# Mutations in a minibinder designed against a galectin-1-like protein

The target was a galectin-1-like protein from Dromiciops gliroides.

Target sequence: MPMKTVFQKLNLQPGEHMKILGDIPPDAKHFRFCLGKDEINFALHFNPRFNAYGDTKLIICTSREDAICFKSQKETHFPFVPGSRVEVGIIFEGSHFTMRLPDGFQFTYPNYLNFNKIDFFGIGGDFNLKMLDFE

Starting minibinder sequence: DGDERLENALEELLDDFEDLVEFLIIRFIFELEVLANSGGGSREEYREIFRKYRRKFRRLFRRFFKSVKKLFKRRFR

The two are predicted to dock like this:
Amino acid sequence: MPMKTVFQKLNLQPGEHMKILGDIPPDAKHFRFCLGKDEINFALHFNPRFNAYGDTKLIICTSREDAICFKSQKETHFPFVPGSRVEVGIIFEGSHFTMRLPDGFQFTYPNYLNFNKIDFFGIGGDFNLKMLDFE
Amino acid sequence: DGDERLENALEELLDDFEDLVEFLIIRFIFELEVLANSGGGSREEYREIFRKYRRKFRRLFRRFFKSVKKLFKRRFR
Repeated sequence: MPMKTVFQKLNLQPGEHMKILGDIPPDAKHFRFCLGKDEINFALHFNPRFNAYGDTKLIICTSREDAICFKSQKETHFPFVPGSRVEVGIIFEGSHFTMRLPDGFQFTYPNYLNFNKIDFFGIGGDFNLKMLDFE
Repeated sequence: DGDERLENALEELLDDFEDLVEFLIIRFIFELEVLANSGGGSREEYREIFRKYRRKFRRLFRRFFKSVKKLFKRRFR
């Protein structure tokens, strides 16, 4: 499924926080948040998988450079429930991203592409955005 | 299972490729519409949009085939 929600020219700076509120449909397979420079260059591809690509209840984080994915990182803490409303926090720290999951669990993913700002935010898959807030 | 892993990786790669193609098509159509709504563009202005997106699609397809080759080189060299 294509990205349905795209924000461009965000100019998100190190230290800034994104709060993403949305609904997960009851039959969700996976969803993704993509942060980076443009549609083929993501410093962070945050991809919770309920059941997709052979993964079950697993968060995959990757980077994408010139449409090629790399530096896969797995997180098994999976506090996402199909059919629920959730809030996810993403902090661009500069050297890395900090993800704040709905239950307060946190983990990080390095900024392997060393972007000094984030201009692109895309949402795809089984996630219906309700509110996007910046701090 | 190596075959299942390859199938899953291909599925993911194809889904990503389909999304990128659709995104480029939407952007291409949007630029044509903006030009048409600004009083109708010149022939050269339309040609520039066509050249721009022809190059973008060519690059996207080249990267896709490179990624497919990479997935298969571990099995068939």

All structures here were predicted, and every verdict on binding was computed from them rather than measured.

1. The first candidate changed F to R at position 30, in the binder's first helix, and was predicted to be a neutral change. Neither the aromatic ring nor the positively charged side chain made steady contact with the target, which probably explains why so large a change in chemistry mattered so little. The starting design remained the current lead.

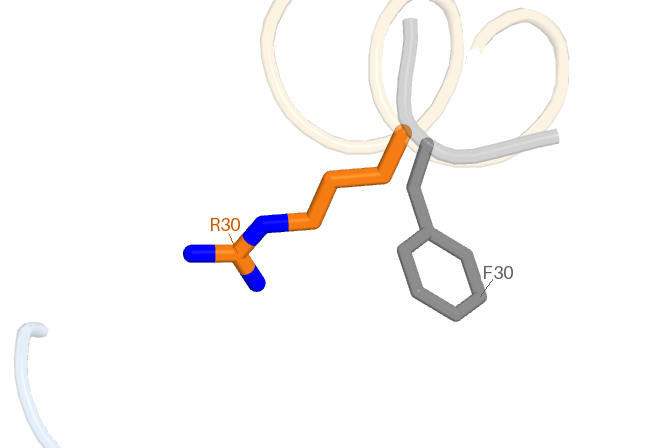
F to R at binder position 30, with no target residue near enough to draw; close-ups show the old side chain in gray, the new one in orange and target residues in blue. In every panel, a dashed line is a polar contact in that particular model; only those that persist from model to model count as bonds in the text.

2. R to H at position 27, also in the first helix, seemed inconsequential for predicted binding. The arginine had no steady partner in this pose, and the histidine only grazed the target's Q8. Little was given up or gained, and the mutation was not kept.

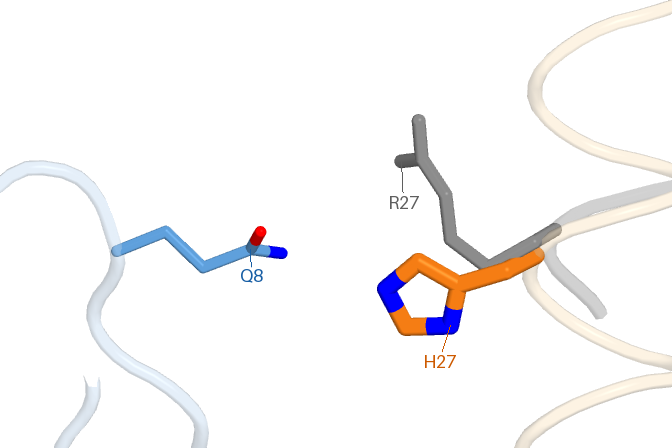
R to H at binder position 27, shown with target Q8.

3. The predicted effect on affinity of E to K at position 12 was detrimental. In the current lead, this first-helix glutamate formed a salt bridge with the target's R49 and lay against its Y53. With lysine, the binder could not be placed with confidence. Replacing an attractive pair with two positive charges was a likely cause, and E12 stayed.

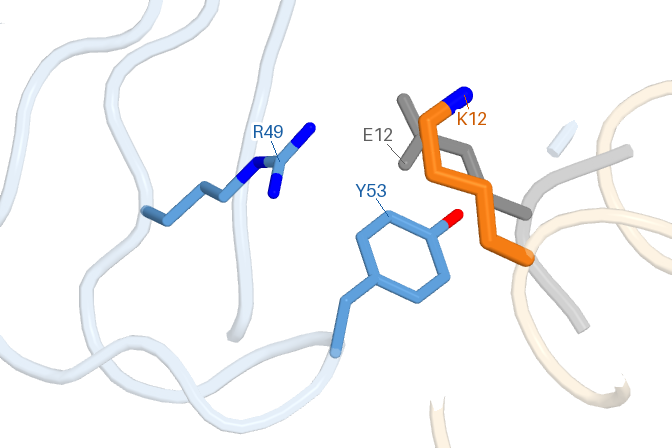
E to K at binder position 12, shown with target R49 and Y53.

4. K to N at position 56, in the second helix, amounted to a neutral change in the prediction. Neither residue held a steady contact with the target, so removing the positive charge apparently cost nothing in this pose. The current lead was unchanged.

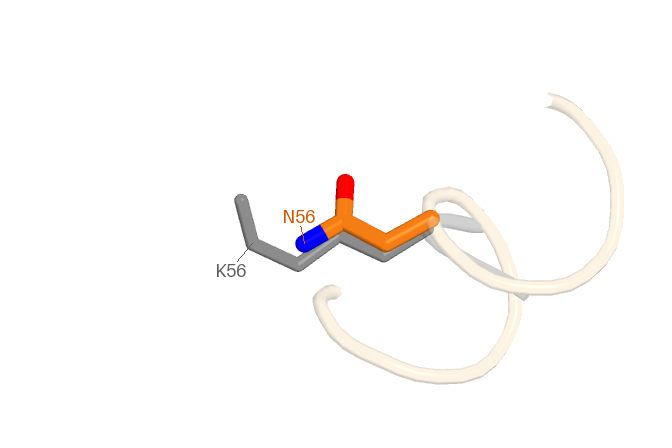
K to N at binder position 56, with no target residue within drawing range.

5. N to V at position 8 appeared unfavorable to modelled binding. The asparagine, early in the first helix, had rested against Y53 in a target loop, whereas the valine candidate gave no reliable pose. Valine is nonpolar and branches close to the backbone, which may have suited either this contact or the helix poorly. N8 was retained.

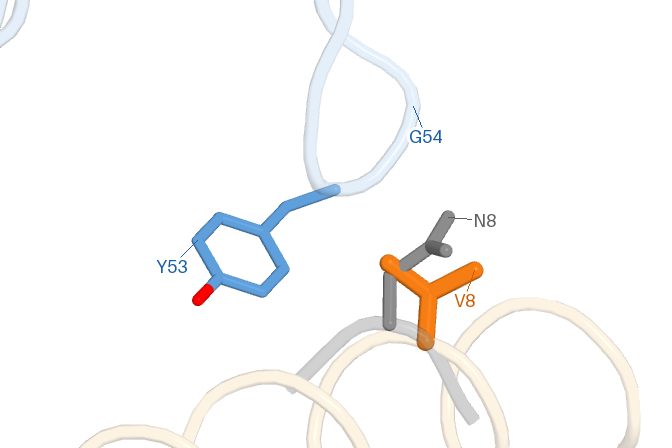
N to V at binder position 8, shown with target Y53 and G54.

6. The expected effect on affinity of L to G at position 20 was beneficial. This first-helix leucine had brushed the target's E39, I40, R64 and A67 without settling against any of them, and glycine merely skimmed A67. The binder shifted: its D19 gained a salt bridge to target R64, its F23 met target M3, and its L24 met target I40. In exchange, binder D16 lost its salt bridge to target R32, and D19 lost its packing and backbone hydrogen bond with target M1. Glycine usually destabilizes a helix, but here removing the side chain seemed to allow a better seating. This candidate became the current lead.

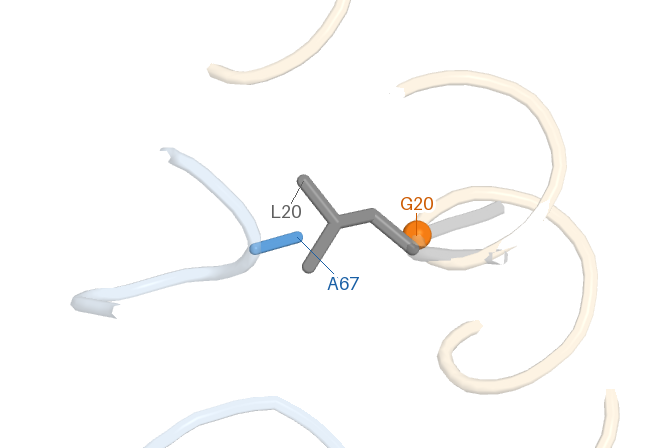
L to G at binder position 20, shown with target A67 and with the old binder laid onto the new pose.

7. R to K at position 63, in the second helix, was computed to be a neutral change. Both side chains lay against the target's I68, and lysine added a salt bridge to its D66. Meanwhile, binder K56, which reached D66 in the current lead, lost that bridge. Binder F23 traded target M3 for D38, and binder L24 left target I40. Gains and losses may have cancelled, and R63 stayed.

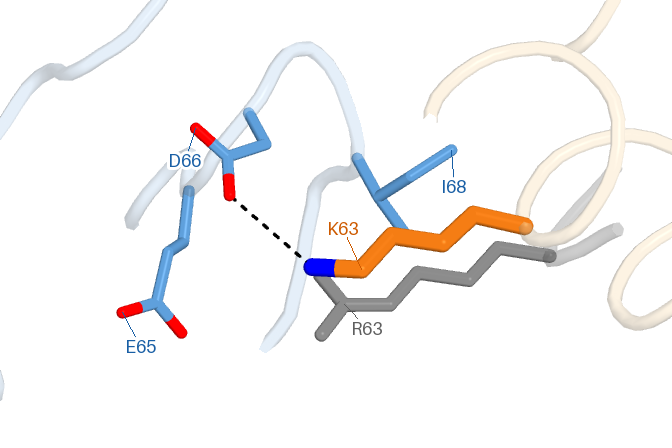
R to K at binder position 63, shown with target E65, D66 and I68.

8. It seemed that L to A at position 60 was unfavorable to predicted binding. From the second helix, the leucine had packed against A67 in a target loop. Alanine made only glancing contact with the neighboring D66 and I68, and the salt bridge from binder D16 to target R64 also disappeared. A methyl group was probably too short to maintain the nonpolar contact, and the leucine was kept.

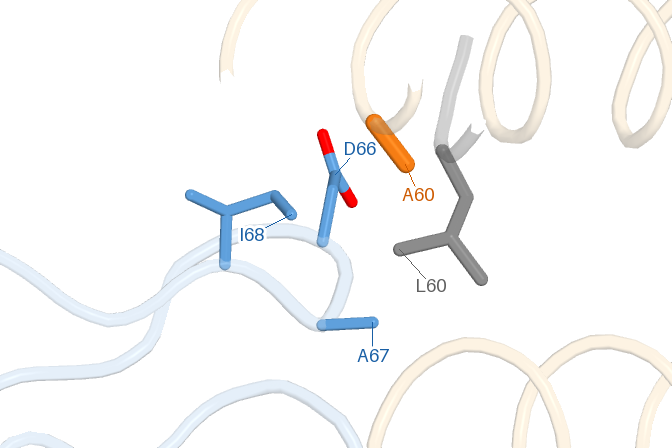
L to A at binder position 60, shown with target D66, A67 and I68.

9. The modelled effect on affinity of E to L at position 12 was severely detrimental. The glutamate had paired with target R49 and touched Y53, and without it the prediction again found no dependable pose. Leucine carries no charge, so repulsion could not account for both results at this position. The simpler inference was that the acidic group itself was needed, and E12 remained.

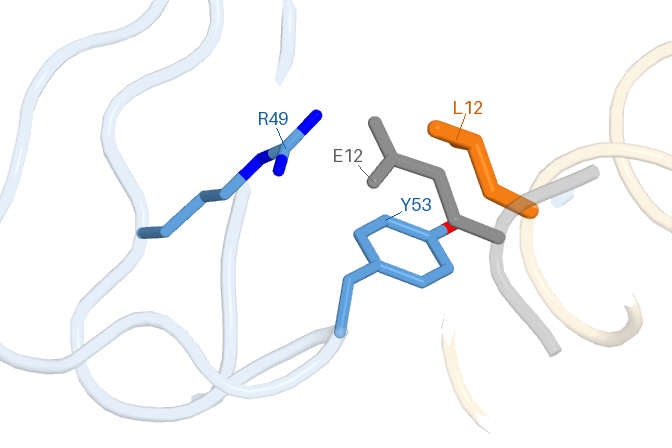
E to L at binder position 12, shown with target R49 and Y53.

10. G to I at position 20 was a predicted setback. Where glycine had scarcely reached the target's A67, isoleucine packed against both A67 and I40, but the binder moved. Its D19 returned to target M1 and gave up the salt bridge to R64, while its F23 and L24 lost target M3 and I40, respectively. This reversed much of the earlier rearrangement, suggesting that either leucine or isoleucine acted as a wedge here. G20 was retained.

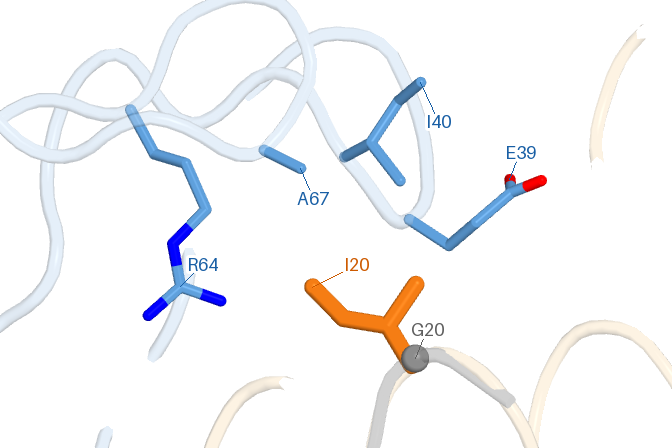
G to I at binder position 20, shown with target E39, I40, R64 and A67 and with the old binder laid onto the new pose.

11. Placed in the current lead, N to R at position 8 appeared unfavorable to computed binding. Arginine touched the target's Y53 and G54 just as asparagine had, and binder R63 gained a hydrogen bond to the backbone of target E65. Binder F23, L24 and K56 lost their respective contacts with target M3, I40 and D66, but the same losses had accompanied the neutral lysine at position 63. The contacts therefore left the result unexplained, and N8 stayed.

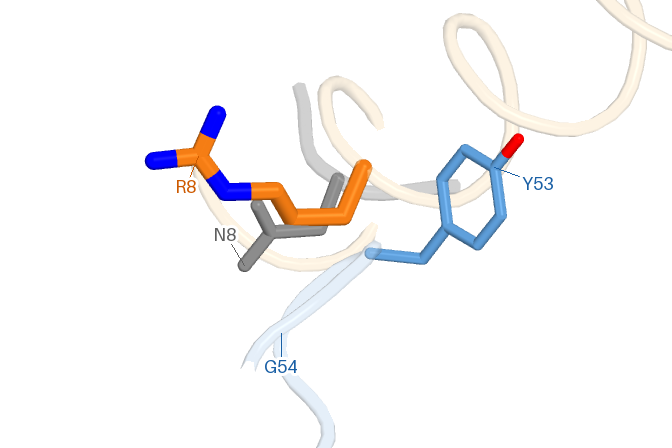
N to R at binder position 8, shown with target Y53 and G54.

12. The predicted effect on affinity of R to D at position 27 was strongly detrimental. In the current lead the arginine formed a salt bridge with the target's E39, whereas aspartate found no steady partner. Binder R63 picked up target D66, and the recurring losses at binder F23, L24 and K56 appeared again. The mutation probably both removed an attraction and brought a negative charge near an acidic loop. Histidine had been tolerated here, but it added no negative charge and was tried before the bridge existed. R27 was kept.

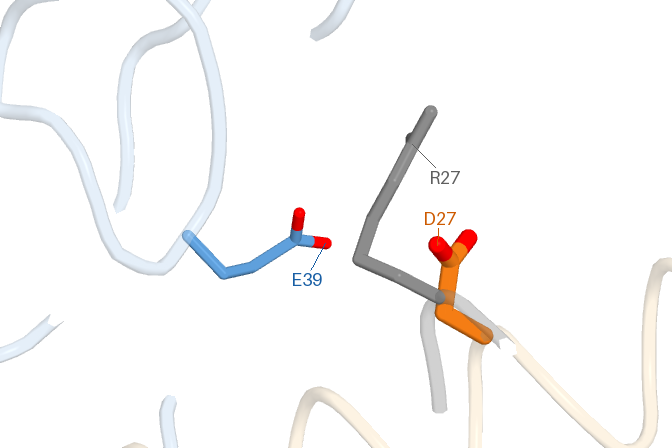
R to D at binder position 27, shown with target E39.

13. D to G at position 16, in the first helix, came out as a setback in the prediction. The aspartate had formed a salt bridge with the target's R64, while glycine only brushed R64 and A67. The other contacts changed as they had at binder F23, L24 and K56 with lysine at position 63. Loss of the charge pair was a plausible cause, although glycine could also have loosened the helix. The mutation was dropped.

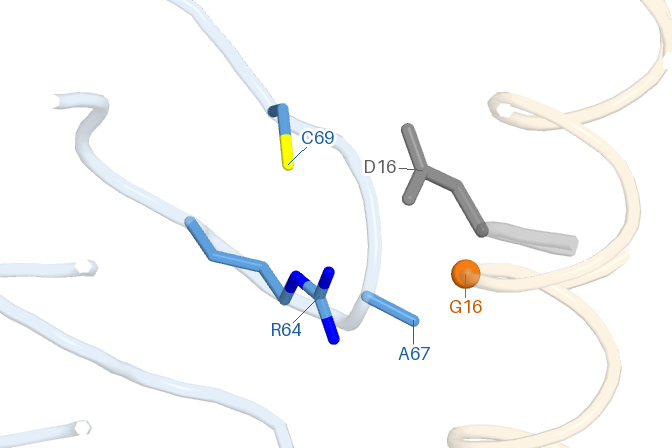
D to G at binder position 16, shown with target R64, A67 and C69.

14. D to N at position 16 seemed unfavorable to modelled binding as well. Asparagine still lay against target R64, with a hydrogen bond in place of the salt bridge. The same peripheral changes recurred, and binder R63 bonded to the backbone of target E65. Because asparagine preserves the size of aspartate but not its charge, the two results together pointed to charge as the useful property in this lead. D16 stayed.

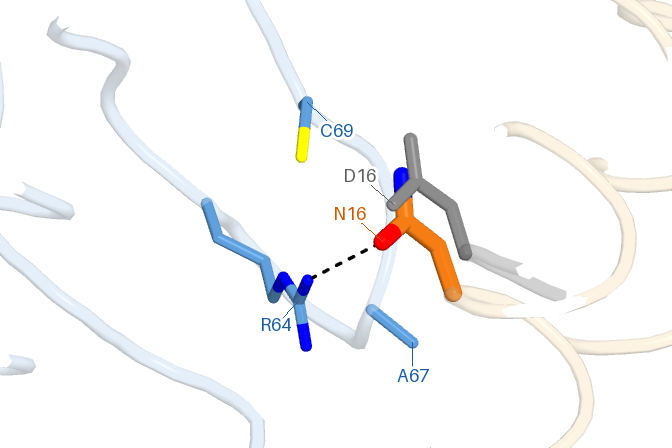
D to N at binder position 16, shown with target R64, A67 and C69.

15. The computed effect on affinity of F to H at position 23 was beneficial. This first-helix phenylalanine had touched the target's M3 and E39, and histidine kept only E39. Elsewhere, binder R27 now packed against target D38 and E39, and binder K56 against target D66. The smaller, more polar ring may have let the binder sit closer to the acidic loop. This candidate became the current lead.

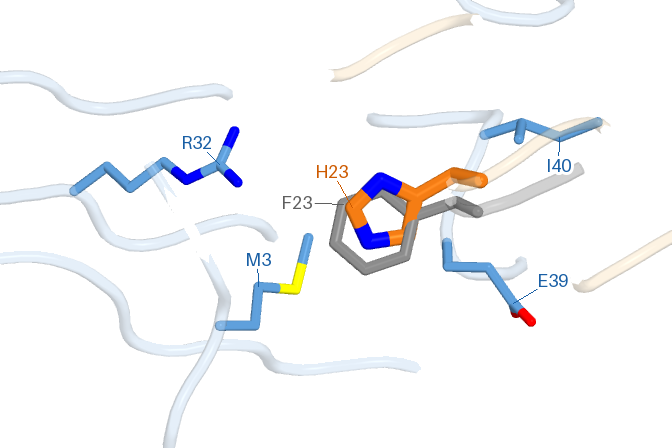
F to H at binder position 23, shown with target M3, R32, E39 and I40.

16. F to R at position 30, made in the new lead, was a neutral change by prediction. As before, neither side chain engaged the target steadily, so the position still seemed to lie outside the interface. F30 was left in place.

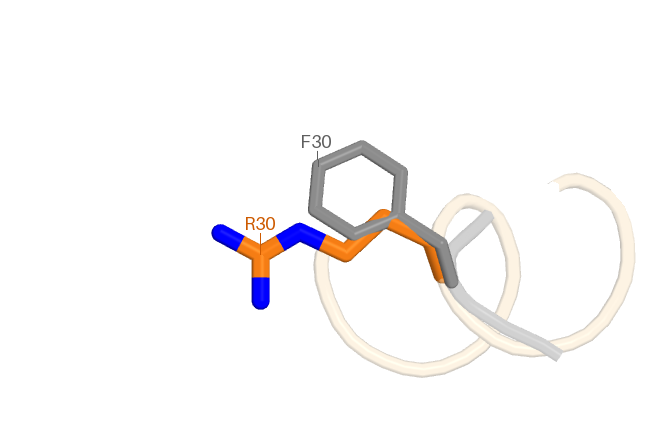
F to R at binder position 30, with no target residue close enough to show.

17. R to H at position 63 appeared favorable to predicted binding. In the current lead, arginine lay against the target's I68 and donated a hydrogen bond to the backbone of its C69. Histidine kept only the I68 contact, so the contacts did not account for the gain. A compact ring may have fitted against I68 better than the long, flexible arginine or lysine. The mutation was carried into the current lead.

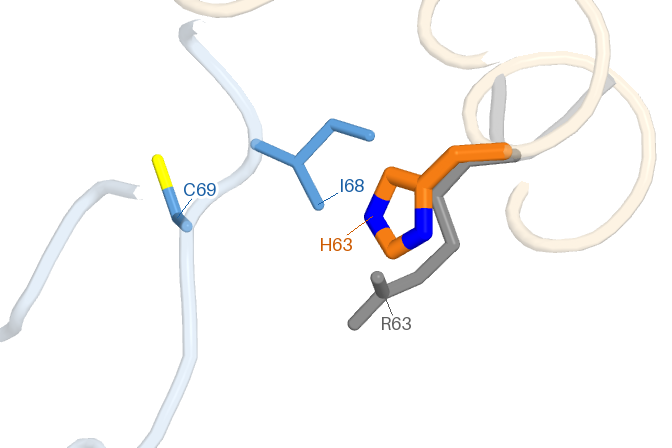
R to H at binder position 63, shown with target I68 and C69.

18. The expected effect on affinity of H to A at position 23 was beneficial. Alanine still touched the target's E39, and nearby binder residues gained partners: L24 met target A67, I26 met E39, and R27 added a salt bridge to D38. Binder D16 lost its bridge to target R64 and its contact with C69, so that pairing was apparently dispensable in this setting. The progression from phenylalanine through histidine to alanine suggested that less bulk let the neighbors close in. This candidate became the current lead.

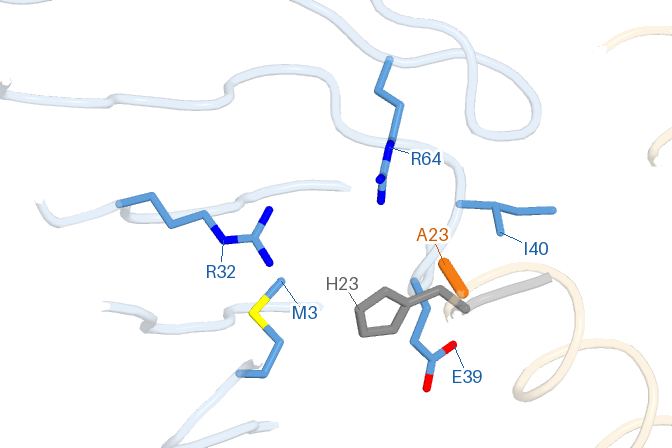
H to A at binder position 23, shown with target M3, R32, E39, I40 and R64.

19. F to R at position 30 was once more predicted to be a neutral change. Phenylalanine had no steady contact, but this time arginine formed a salt bridge with the target's E39. Binder D16 regained target R64 and C69, while binder L24 and L60 both lost target A67. The added charge pairs may have been offset by the lost packing, and the mutation was not adopted.

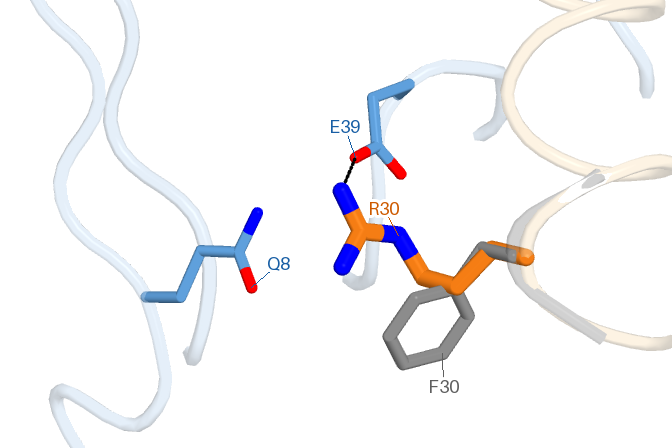
F to R at binder position 30, shown with target Q8 and E39.

The best design was candidate 18, which differed from the start by L to G at position 20, F to A at position 23 (by way of H), and R to H at position 63. Its modelled interface was confident, and it was predicted to bind far better than the starting design.

Final minibinder sequence: DGDERLENALEELLDDFEDGVEALIIRFIFELEVLANSGGGSREEYREIFRKYRRKFRRLFRHFFKSVKKLFKRRFR

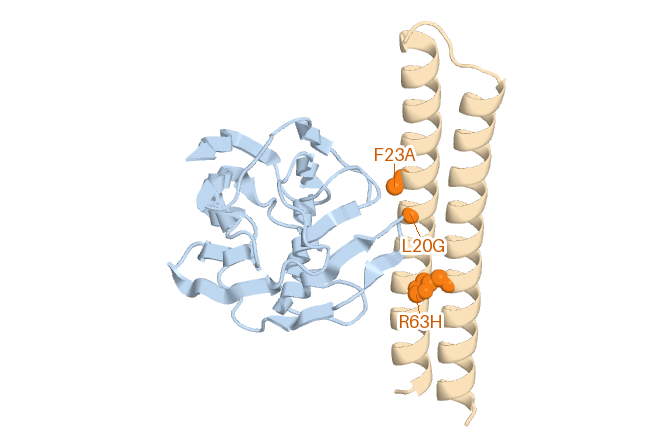
The whole final complex, with the target in pale blue, the binder in pale orange and the side chains that differ from the start as orange spheres.

The predictions favored a first helix whose charges complemented the target. Acidic binder residues faced the target's strand arginines, with E12 on R49 and D19 on R32 and R64. D16 was also preferred to glycine or asparagine, although its bridge was absent from the final model. Farther along, the binder's basic R27 paired with the target's loop residues D38 and E39. Binder N8, E11, E12 and D15 gathered around target Y53, with D15 supplying a hydrogen bond.

Between the acidic and basic parts of that helix, the predictions favored very small side chains: glycine at binder position 20 and alanine at 23. These appeared to make room for binder L24 to reach target I40 and A67, and for I26 and R27 to reach E39. On the second helix, the preferred residues were leucine at 60 against target A67 and histidine at 63 against I68, while the basic K56 and R59 paired with target D66.

The changes to avoid, as far as the predictions showed, were removal of the negative charge at binder position 12 and introduction of one at 27, followed by bulk at 20 or 23, neutral residues at 16, alanine at 60, and valine or arginine at 8. Arginine at 30 brought no predicted benefit even when it formed a salt bridge, so an added contact was best judged by what happened across the whole interface.